Side-chain preferences of an antibody Fv against a TusA family sulfurtransferase

The most distinctive residue of this site was a lysine on a β-strand, contacted by both antibody chains at once. It belonged to the target, a TusA family sulfurtransferase from Methanomicrobiales. All structures and outcomes here were predicted rather than measured, so real binding may differ.

Target sequence: MAKQKKLDISGKTSPYCLSVVEKKAKALSPSGELFITCDNFPAVTTFIPRIAREGGLSMEIAQLPDGHWEIRLARK

Starting Fv: VH: QVQLVQSGAEVKKPGSSVKVSCKASGGSFDDSSIHWVRQAPGQGLEWIGRIQLVTDVINYNQKFKGRATITADKSTSTAYMELSSLRSEDTAVYYCARVIYGDDPEPEYWGQGTLVTVSS VL: QIQLTQSPSSLSASVGDRVTITCSASSSSYFLYWYQQKPGKAPKAWIYYASSLASGVPSRFSGSGSGTDYTLTISSLQPEDFATYYCQQDGMRHSTFGGGTKVEIK

Predicted structure:
């Protein structure tokens, strides 16, 4: 099983929470995965995809039944 | 040395509240999650909730939503769990557990437990 | 809510026996953990991510599974392994423990 880390930013819209996402994404080990839960549409559509692109990370996105998003980042 | 030290045992009457503290030492408190778990006498483990300290996001077991309140004071590296409207079935040992992100594997540390007895 | 069903709830075994404990989730689970607990003590993390042994856990322990079905196996039971074992699903916004499996001396 790959290492899996969890980060919940639900209800948080500040630039601080996006900086936390970026810091954790940059610290991923070669086999590591980062799961992010959020409810912020710009984070899902713009900010986190930019973080993934700039870090060379793969990204998978799913919307959960309650409207929250689950985002998986991993090393390519 | 990572340690979690919890507040002492309490005896409470039905309908009252209890606030259990969990003081962490060692490691980076702000990079951790603090879970609260209880165990009634002779029973299994029951998750109450969690605070993720880097974001201050709190999640509760739906069973306790409305009665449990989880907080933390980063300046003293202390987490708290308050349970209100106590009933006899809330008699249990209450544990805090700390997960520190960034290590591999991610280590998990447990407090010694706090016995809360609810009786008239 | 995900429910975790552990089987068996208890078992009796002799030193040297191979022991298998199962944990079944009501729906697919991302983060499955195992804990060991001895009477009067806090639980100890035993297996992370279904199969990764915690530091200091003897190699006779192994974990496997994915999706809804998980196992913890002790290849040759030792006296110090008599304890209660719990599985946990620790998801993004909710966590659940299984009911536990008590391993006793026969």
């Amino acid at each position: 099983m790959a290492k899996q880390k969890k980060l919940d930013i639900s209800g948080k819209t500040s630039p601080y929470c996006l900086s936390v996402v970026e810091k954790k994404a940059k610290a991923l080990s070669p086999s590591g995965e980062l799961f992010i839960t959020c409810d912020n549409f710009p984070a899902v559509t713009t900010f986190i995809p930019r973080i993934a692109r700039e870090g060379g990370l793969s990204m998978e996105i799913a919307q959960l039944p309650d409207g929250h998003w689950e985002i998986r980042l991993a090393r390519k | 040395q990572v340690q979690l030290v919890q507040s002492g045992a309490e005896v409470k009457k039905p309908g009252s509240s209890v606030k259990v503290s969990c003081k962490a030492s060692g490691g980076s408190f702000d990079d951790s999650s603090i879970h609260w778990v209880r165990q009634a006498p002779g029973q299994g483990l029951e998750w109450i909730g969690r605070i993720q300290l880097v974001t201050d996001v709190i999640n509760y077991n739906q069973k306790f939503k409305g009665r449990a309140t989880i907080t933390a004071d980063k300046s003293t590296s202390t987490a708290y769990m308050e349970l209100s409207s106590l009933r006899s079935e809330d008699t249990a040992v209450y544990y805090c557990a700390r997960v520190i992100y960034g290590d591999d594997p991610e280590p998990e540390y447990w407090g010694q437990g706090t016995l809360v007895t609810v009786s008239s | 809510q995900i429910q975790l069903t552990q089987s068996p709830s208890s078992l009796s075994a002799s030193v040297g026996d191979r022991v298998t404990i199962t944990c079944s989730a009501s729906s697919s689970s991302y983060f499955l953990y195992w804990y060991q607990q001895k009477p009067g003590k806090a639980p100890k993390a035993w297996i992370y991510y279904a199969s990764s042994l915690a530091s200091g856990v003897p190699s006779r322990f192994s974990g496997s599974g994915s999706g809804t079905d998980y196992t913890l196996t002790i290849s040759s039971l030792q006296p110090e392994d008599f304890a209660t074992y719990y599985c946990q699903q620790d998801g993004m916004r909710h966590s659940t423990f299984g009911g536990g499996t008590k391993v006793e001396i026969k």

That lysine was Lys6. Binder residues carry H: or L: for the heavy or light chain, and target residues have no prefix. Numbering is sequential along each chain and follows no antibody scheme. Each candidate was built on the baseline, the best design up to that point, and compared with it.

1. L:R93S replaced a CDR-L3 arginine that lay against Thr37 and His68 and formed a salt bridge with Asp66. In this binder, the substitution was predicted to reduce binding sharply. No reliable pose emerged, but serine probably lacked both the reach and the charge for those contacts.

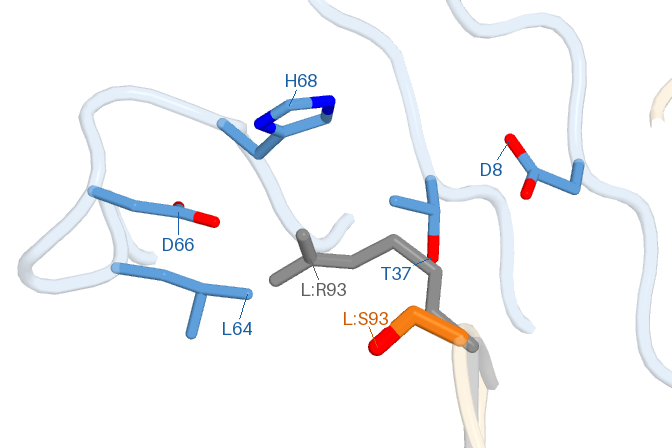
L:R93S overlaid on the baseline pose, with the old side chain gray, the new one orange, and target residues including Thr37, Asp66 and His68 blue. The close-ups each come from a single predicted structure, whose polar contacts are dashed; the discussion ignores those that don't recur across predictions.

2. H:G102Y and L:R93Y put tyrosines in place of a CDR-H3 glycine that grazed Lys5 and the arginine that paired with Asp66. For this variant, expected binding was far weaker than the baseline's. The Fv could not be placed with confidence, and either the lost charge or the added bulk might have been responsible.

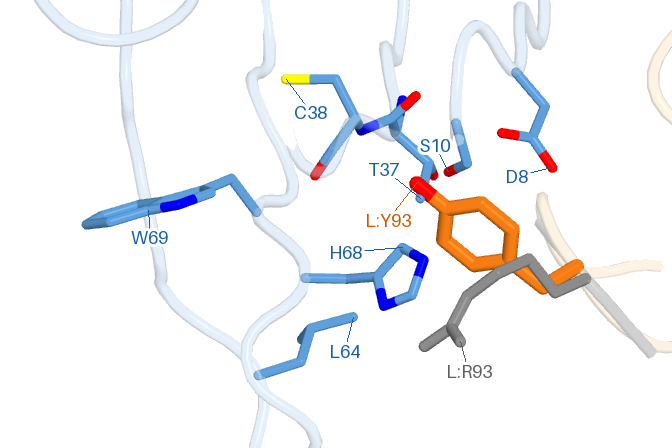
L:R93Y overlaid on the baseline pose near Asp8, Thr37 and His68.

3. H:Q52L came with L:S51A. H:Gln52, in CDR-H2, hydrogen-bonded to the backbone of Lys6 and Asp8 and rested on Leu7, while L:Ser51, in CDR-L2, had no consistent target contact. With both substitutions, the modelled complex seemed much more loosely bound. Its geometry was uncertain. Leucine's inability to make those hydrogen bonds was the likelier cause, though neither change was tested alone.

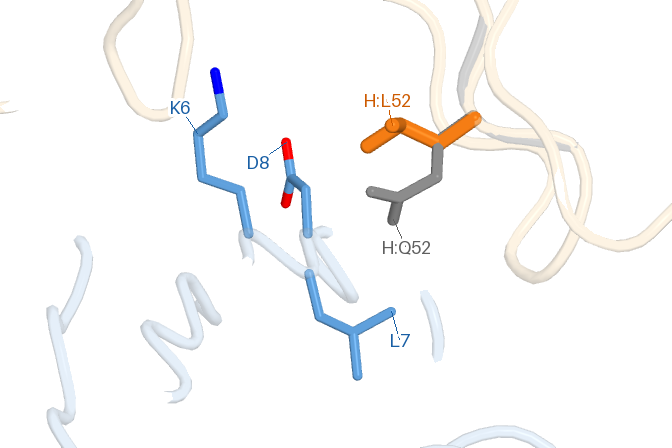
H:Q52L overlaid on the baseline pose beside Lys6, Leu7 and Asp8.

4. L:G91Y added a ring at a CDR-L3 glycine that only brushed Lys6. Predicted binding to the target was preserved, and the baseline stayed. The tyrosine leaned on Glu70 and L:Arg93 gained a hydrogen bond to His68, but H:Gln52 and L:Asp90 lost hydrogen bonds with Lys6. The gains and losses may have cancelled.

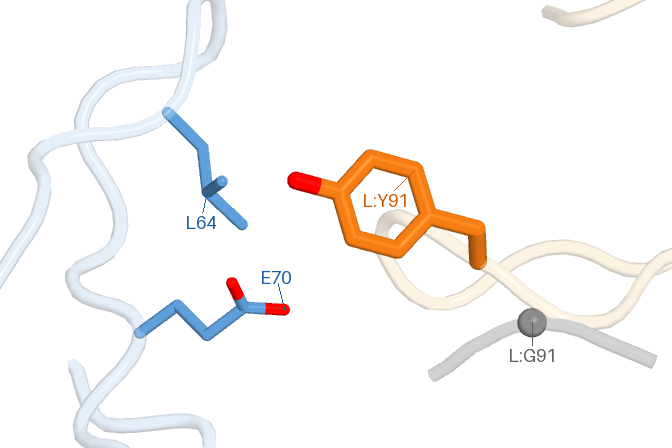
L:G91Y with Leu64 and Glu70.

5. H:T55D changed a CDR-H2 threonine that hydrogen-bonded to the Asp8 backbone and, through its own backbone, to Lys12. Computed binding afterward was far weaker. There was no dependable pose to inspect. Aspartate cannot donate a hydrogen bond as a hydroxyl does, and its charge may have been repelled by Asp8.

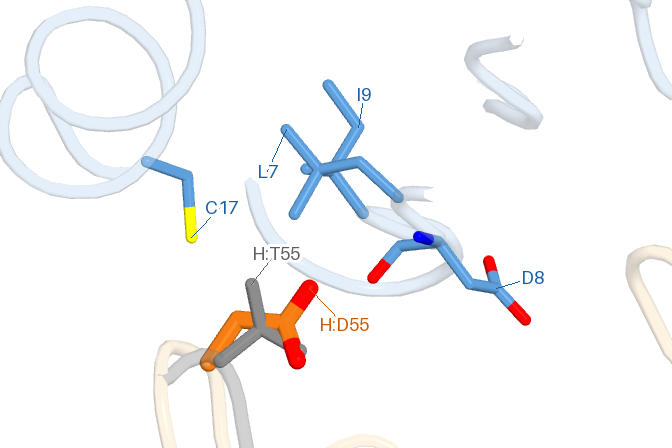
H:T55D overlaid on the baseline pose near Leu7, Asp8, Ile9 and Cys17.

6. L:Y49F removed the hydroxyl from a CDR-L2 tyrosine in marginal contact with Ala2 and Gln4. The substitution was not predicted to alter binding appreciably, and it was not kept. Phenylalanine sat against Gln4, while H:Asp104 traded its Lys3 salt bridge for contact with Met1 and Ala2. The hydroxyl apparently contributed little.

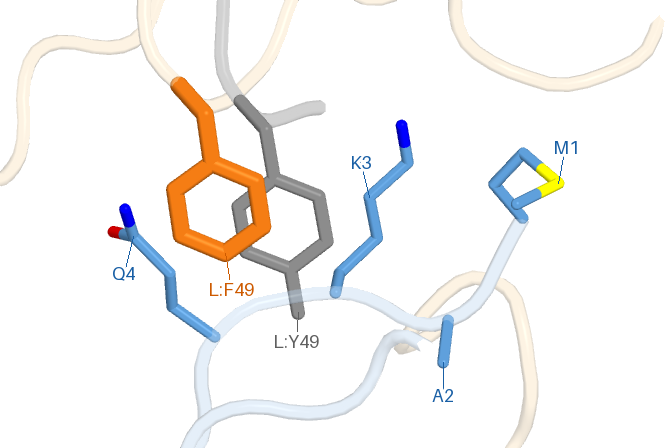
L:Y49F with Met1, Ala2, Lys3 and Gln4.

7. L:M92V shortened a CDR-L3 methionine nestled against Lys6, Phe35, Ile36 and Thr37. For this variant, expected binding was on par with the baseline's, so methionine stayed. Valine retained Lys6, Phe35 and Thr37 and touched Leu7 and Asp8 instead of Ile36, suggesting that a smaller nonpolar group could cover this patch.

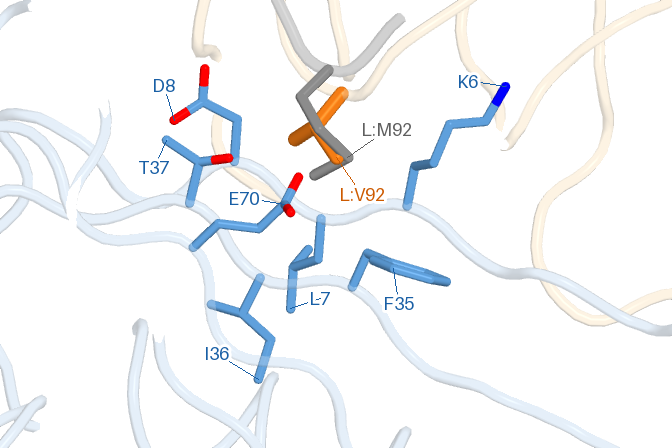
L:M92V with target residues including Lys6, Phe35 and Thr37.

8. L:F31Y added a hydroxyl to the CDR-L1 ring lying against Gln4, Lys6 and Phe35. With it, the predicted complex seemed far more loosely bound. The new contacts could not be trusted, but the ring may have occupied a snug site with no room or partner for a polar group.

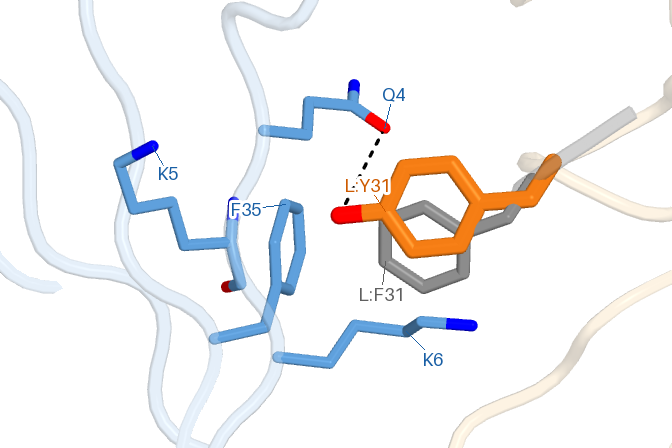
L:F31Y with Gln4, Lys5, Lys6 and Phe35.

9. L:R93Y, now alone, replaced the arginine that contacted Thr37, Asp66 and His68. Modelled binding to the target was severely impaired, with no credible pose. This substitution was thus enough to account for candidate 2, leaving the effect of H:G102Y unknown. A ring apparently could not stand in for a flexible, charged side chain.

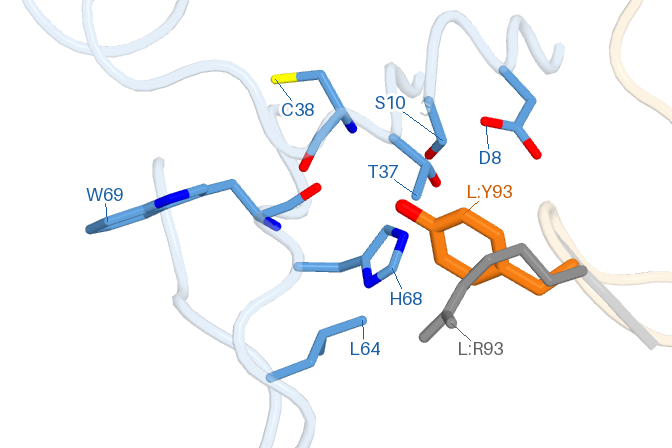
L:R93Y overlaid on the baseline pose near Ser10, Thr37, Leu64 and His68.

10. L:R93Q exchanged the same arginine, the partner of Asp66, for a neutral amide. Predicted binding afterward was weaker, though the drop was smaller than with serine or tyrosine. The pose was again uncertain. Glutamine may have kept some of arginine's flexible, polar reach while still missing the salt bridge.

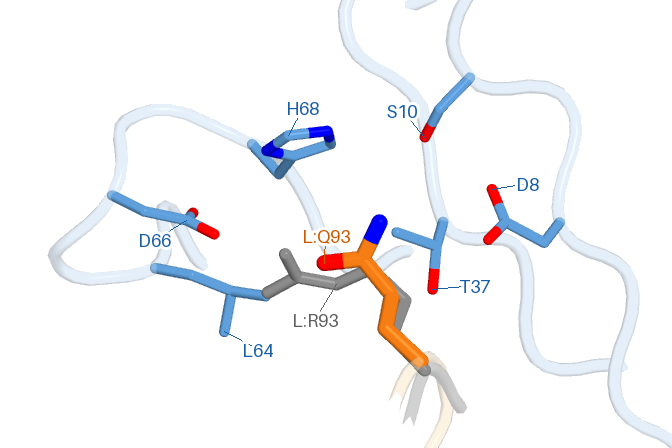
L:R93Q with target residues including Asp8, Thr37, Asp66 and His68.

11. L:M92I put a branched side chain where methionine met Lys6, Phe35, Ile36 and Thr37. In this binder, it left computed binding essentially unaltered and was not carried forward. Isoleucine touched Lys6, Asp8, Phe35, Thr37 and Glu70. Meanwhile, Lys6 lost both its hydrogen bond with H:Gln52 and its close approach to the like-charged H:Arg50. As with valine, nonpolar character seemed to matter more than exact shape.

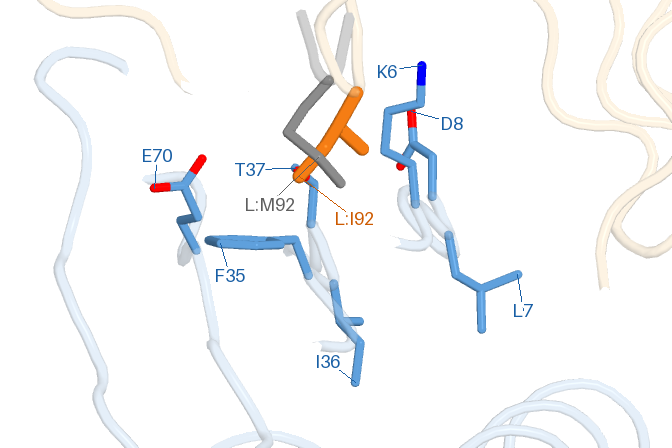
L:M92I with target residues including Lys6, Phe35, Thr37 and Glu70.

12. H:Y101D replaced a CDR-H3 tyrosine that only skimmed Lys5, Lys6 and Lys24. For this variant, expected binding was far stronger than the baseline's, and it became the new baseline. Aspartate formed salt bridges with Lys5 and the helix residue Lys24, although H:Asp104 lost its bridge to Lys3. An acid probably suited this lysine cluster much better than a loosely placed ring.

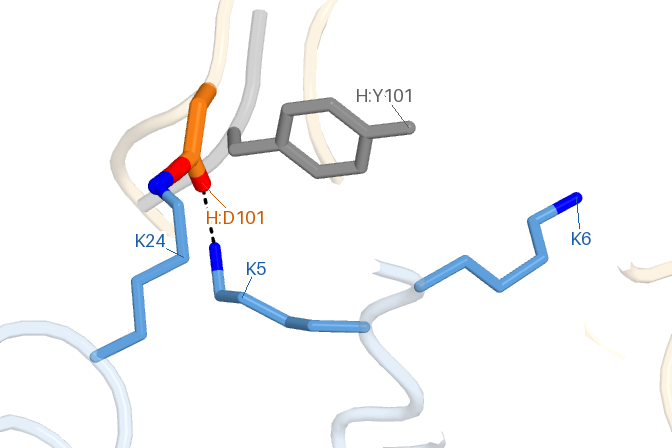
H:Y101D with Lys5, Lys6 and Lys24.

13. H:G102D changed the neighbouring glycine, whose backbone now hydrogen-bonded to Lys5. With it, the modelled complex seemed more tightly bound, and this candidate became the baseline. H:Asp102 took over the Lys24 salt bridge from H:Asp101, the backbones of H:Asp101 and H:Asp103 bonded to Lys5, and H:Asp104 regained its bridge to Lys3. The extra acid likely let the loop engage the lysines more fully.

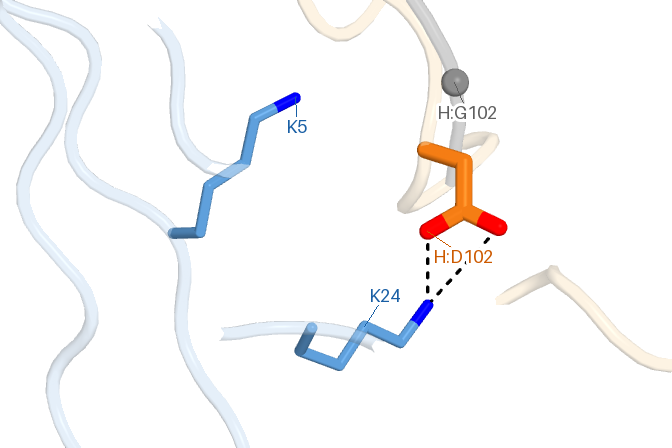
H:G102D with Lys5 and Lys24.

14. H:D101E lengthened the acid whose backbone bonded to Lys5, and L:Y30R replaced a CDR-L1 tyrosine resting on Phe35. Predicted binding after the pair was stronger, and both were carried forward. H:Glu101 kept the backbone bond, and L:Arg30 stayed against Phe35 despite the nearby positive charge of Arg72. Elsewhere, L:Arg93 gained a salt bridge with Asp8 and a hydrogen bond to Ser10, and H:Thr55 settled against Asp8. These indirect gains may explain the result, but neither substitution could be credited alone.

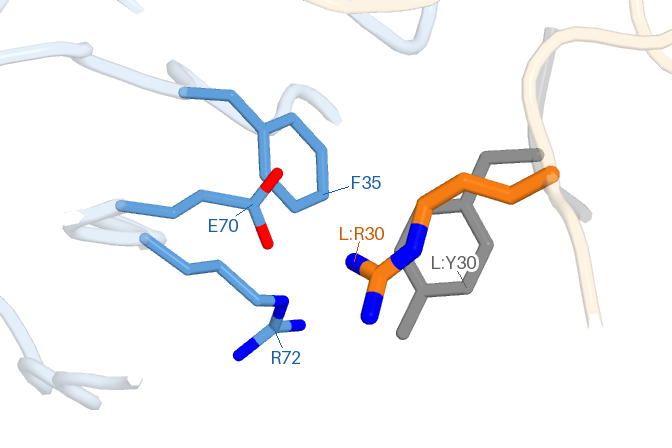
L:Y30R with Phe35, Glu70 and Arg72.

15. H:V57E was combined with L:G91Y. The CDR-H2 valine lay against Asp8, Ile9 and Lys12, while the glycine hardly reached Lys6. Computed binding to the target was greatly impaired, and the baseline stood. No trustworthy pose resulted. Since L:G91Y had been neutral on an earlier baseline, suspicion fell on the glutamate, which would put a negative charge near Asp8, though a joint effect remained possible.

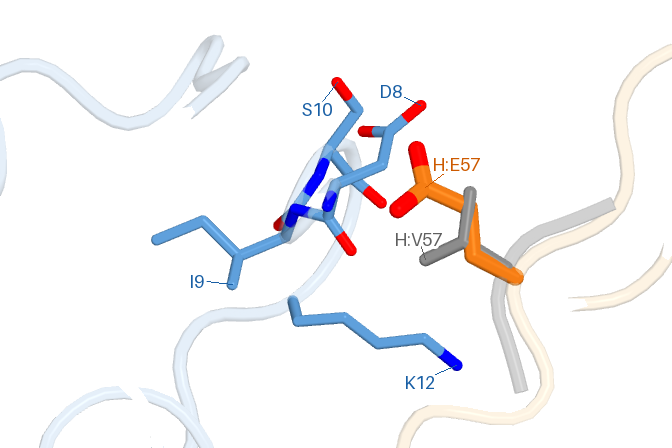
H:V57E overlaid on the baseline pose near Asp8, Ile9, Ser10 and Lys12.

The best design overall was candidate 14, predicted to bind far better than the start. It differed from the starting Fv by H:Y101E, H:G102D and L:Y30R.

Final Fv: VH: QVQLVQSGAEVKKPGSSVKVSCKASGGSFDDSSIHWVRQAPGQGLEWIGRIQLVTDVINYNQKFKGRATITADKSTSTAYMELSSLRSEDTAVYYCARVIEDDDPEPEYWGQGTLVTVSS VL: QIQLTQSPSSLSASVGDRVTITCSASSSSRFLYWYQQKPGKAPKAWIYYASSLASGVPSRFSGSGSGTDYTLTISSLQPEDFATYYCQQDGMRHSTFGGGTKVEIK

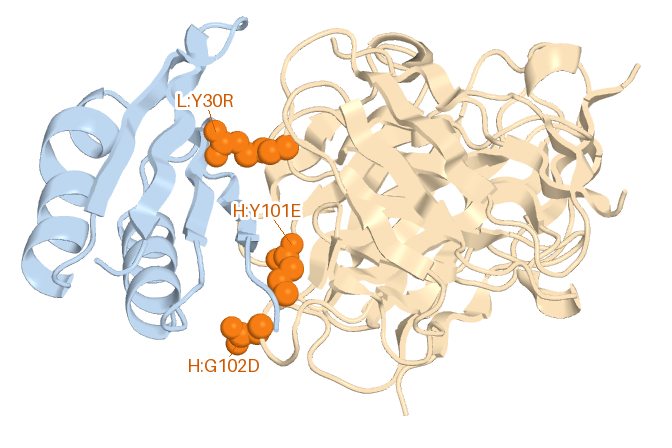
The whole final complex, with the target pale blue, the binder pale orange and the side chains that differ from the start as orange spheres.

Against this target, the predictions favored acids at H:101 and H:102, facing Lys5 and Lys24. They also favored arginine at L:93, where it reached Asp8 and Asp66, and phenylalanine at L:31, against Gln4, Lys6 and Phe35. L:Asp90 paired with Lys6 but was never varied. In CDR-H2 they favored threonine at H:55 and, on the less direct evidence of paired substitutions, glutamine at H:52 to bond with the target backbone and valine at H:57 for packing. L:92 accepted methionine, valine or isoleucine, L:49 accepted either ring tried, and arginine at L:30 was supported only alongside H:Glu101.

The changes to avoid, by these predictions, were replacing L:Arg93, adding a hydroxyl to L:Phe31 and removing the hydrogen-bonding side chains of CDR-H2. Added negative charge was favored opposite the lysine cluster and disfavored beside Asp8.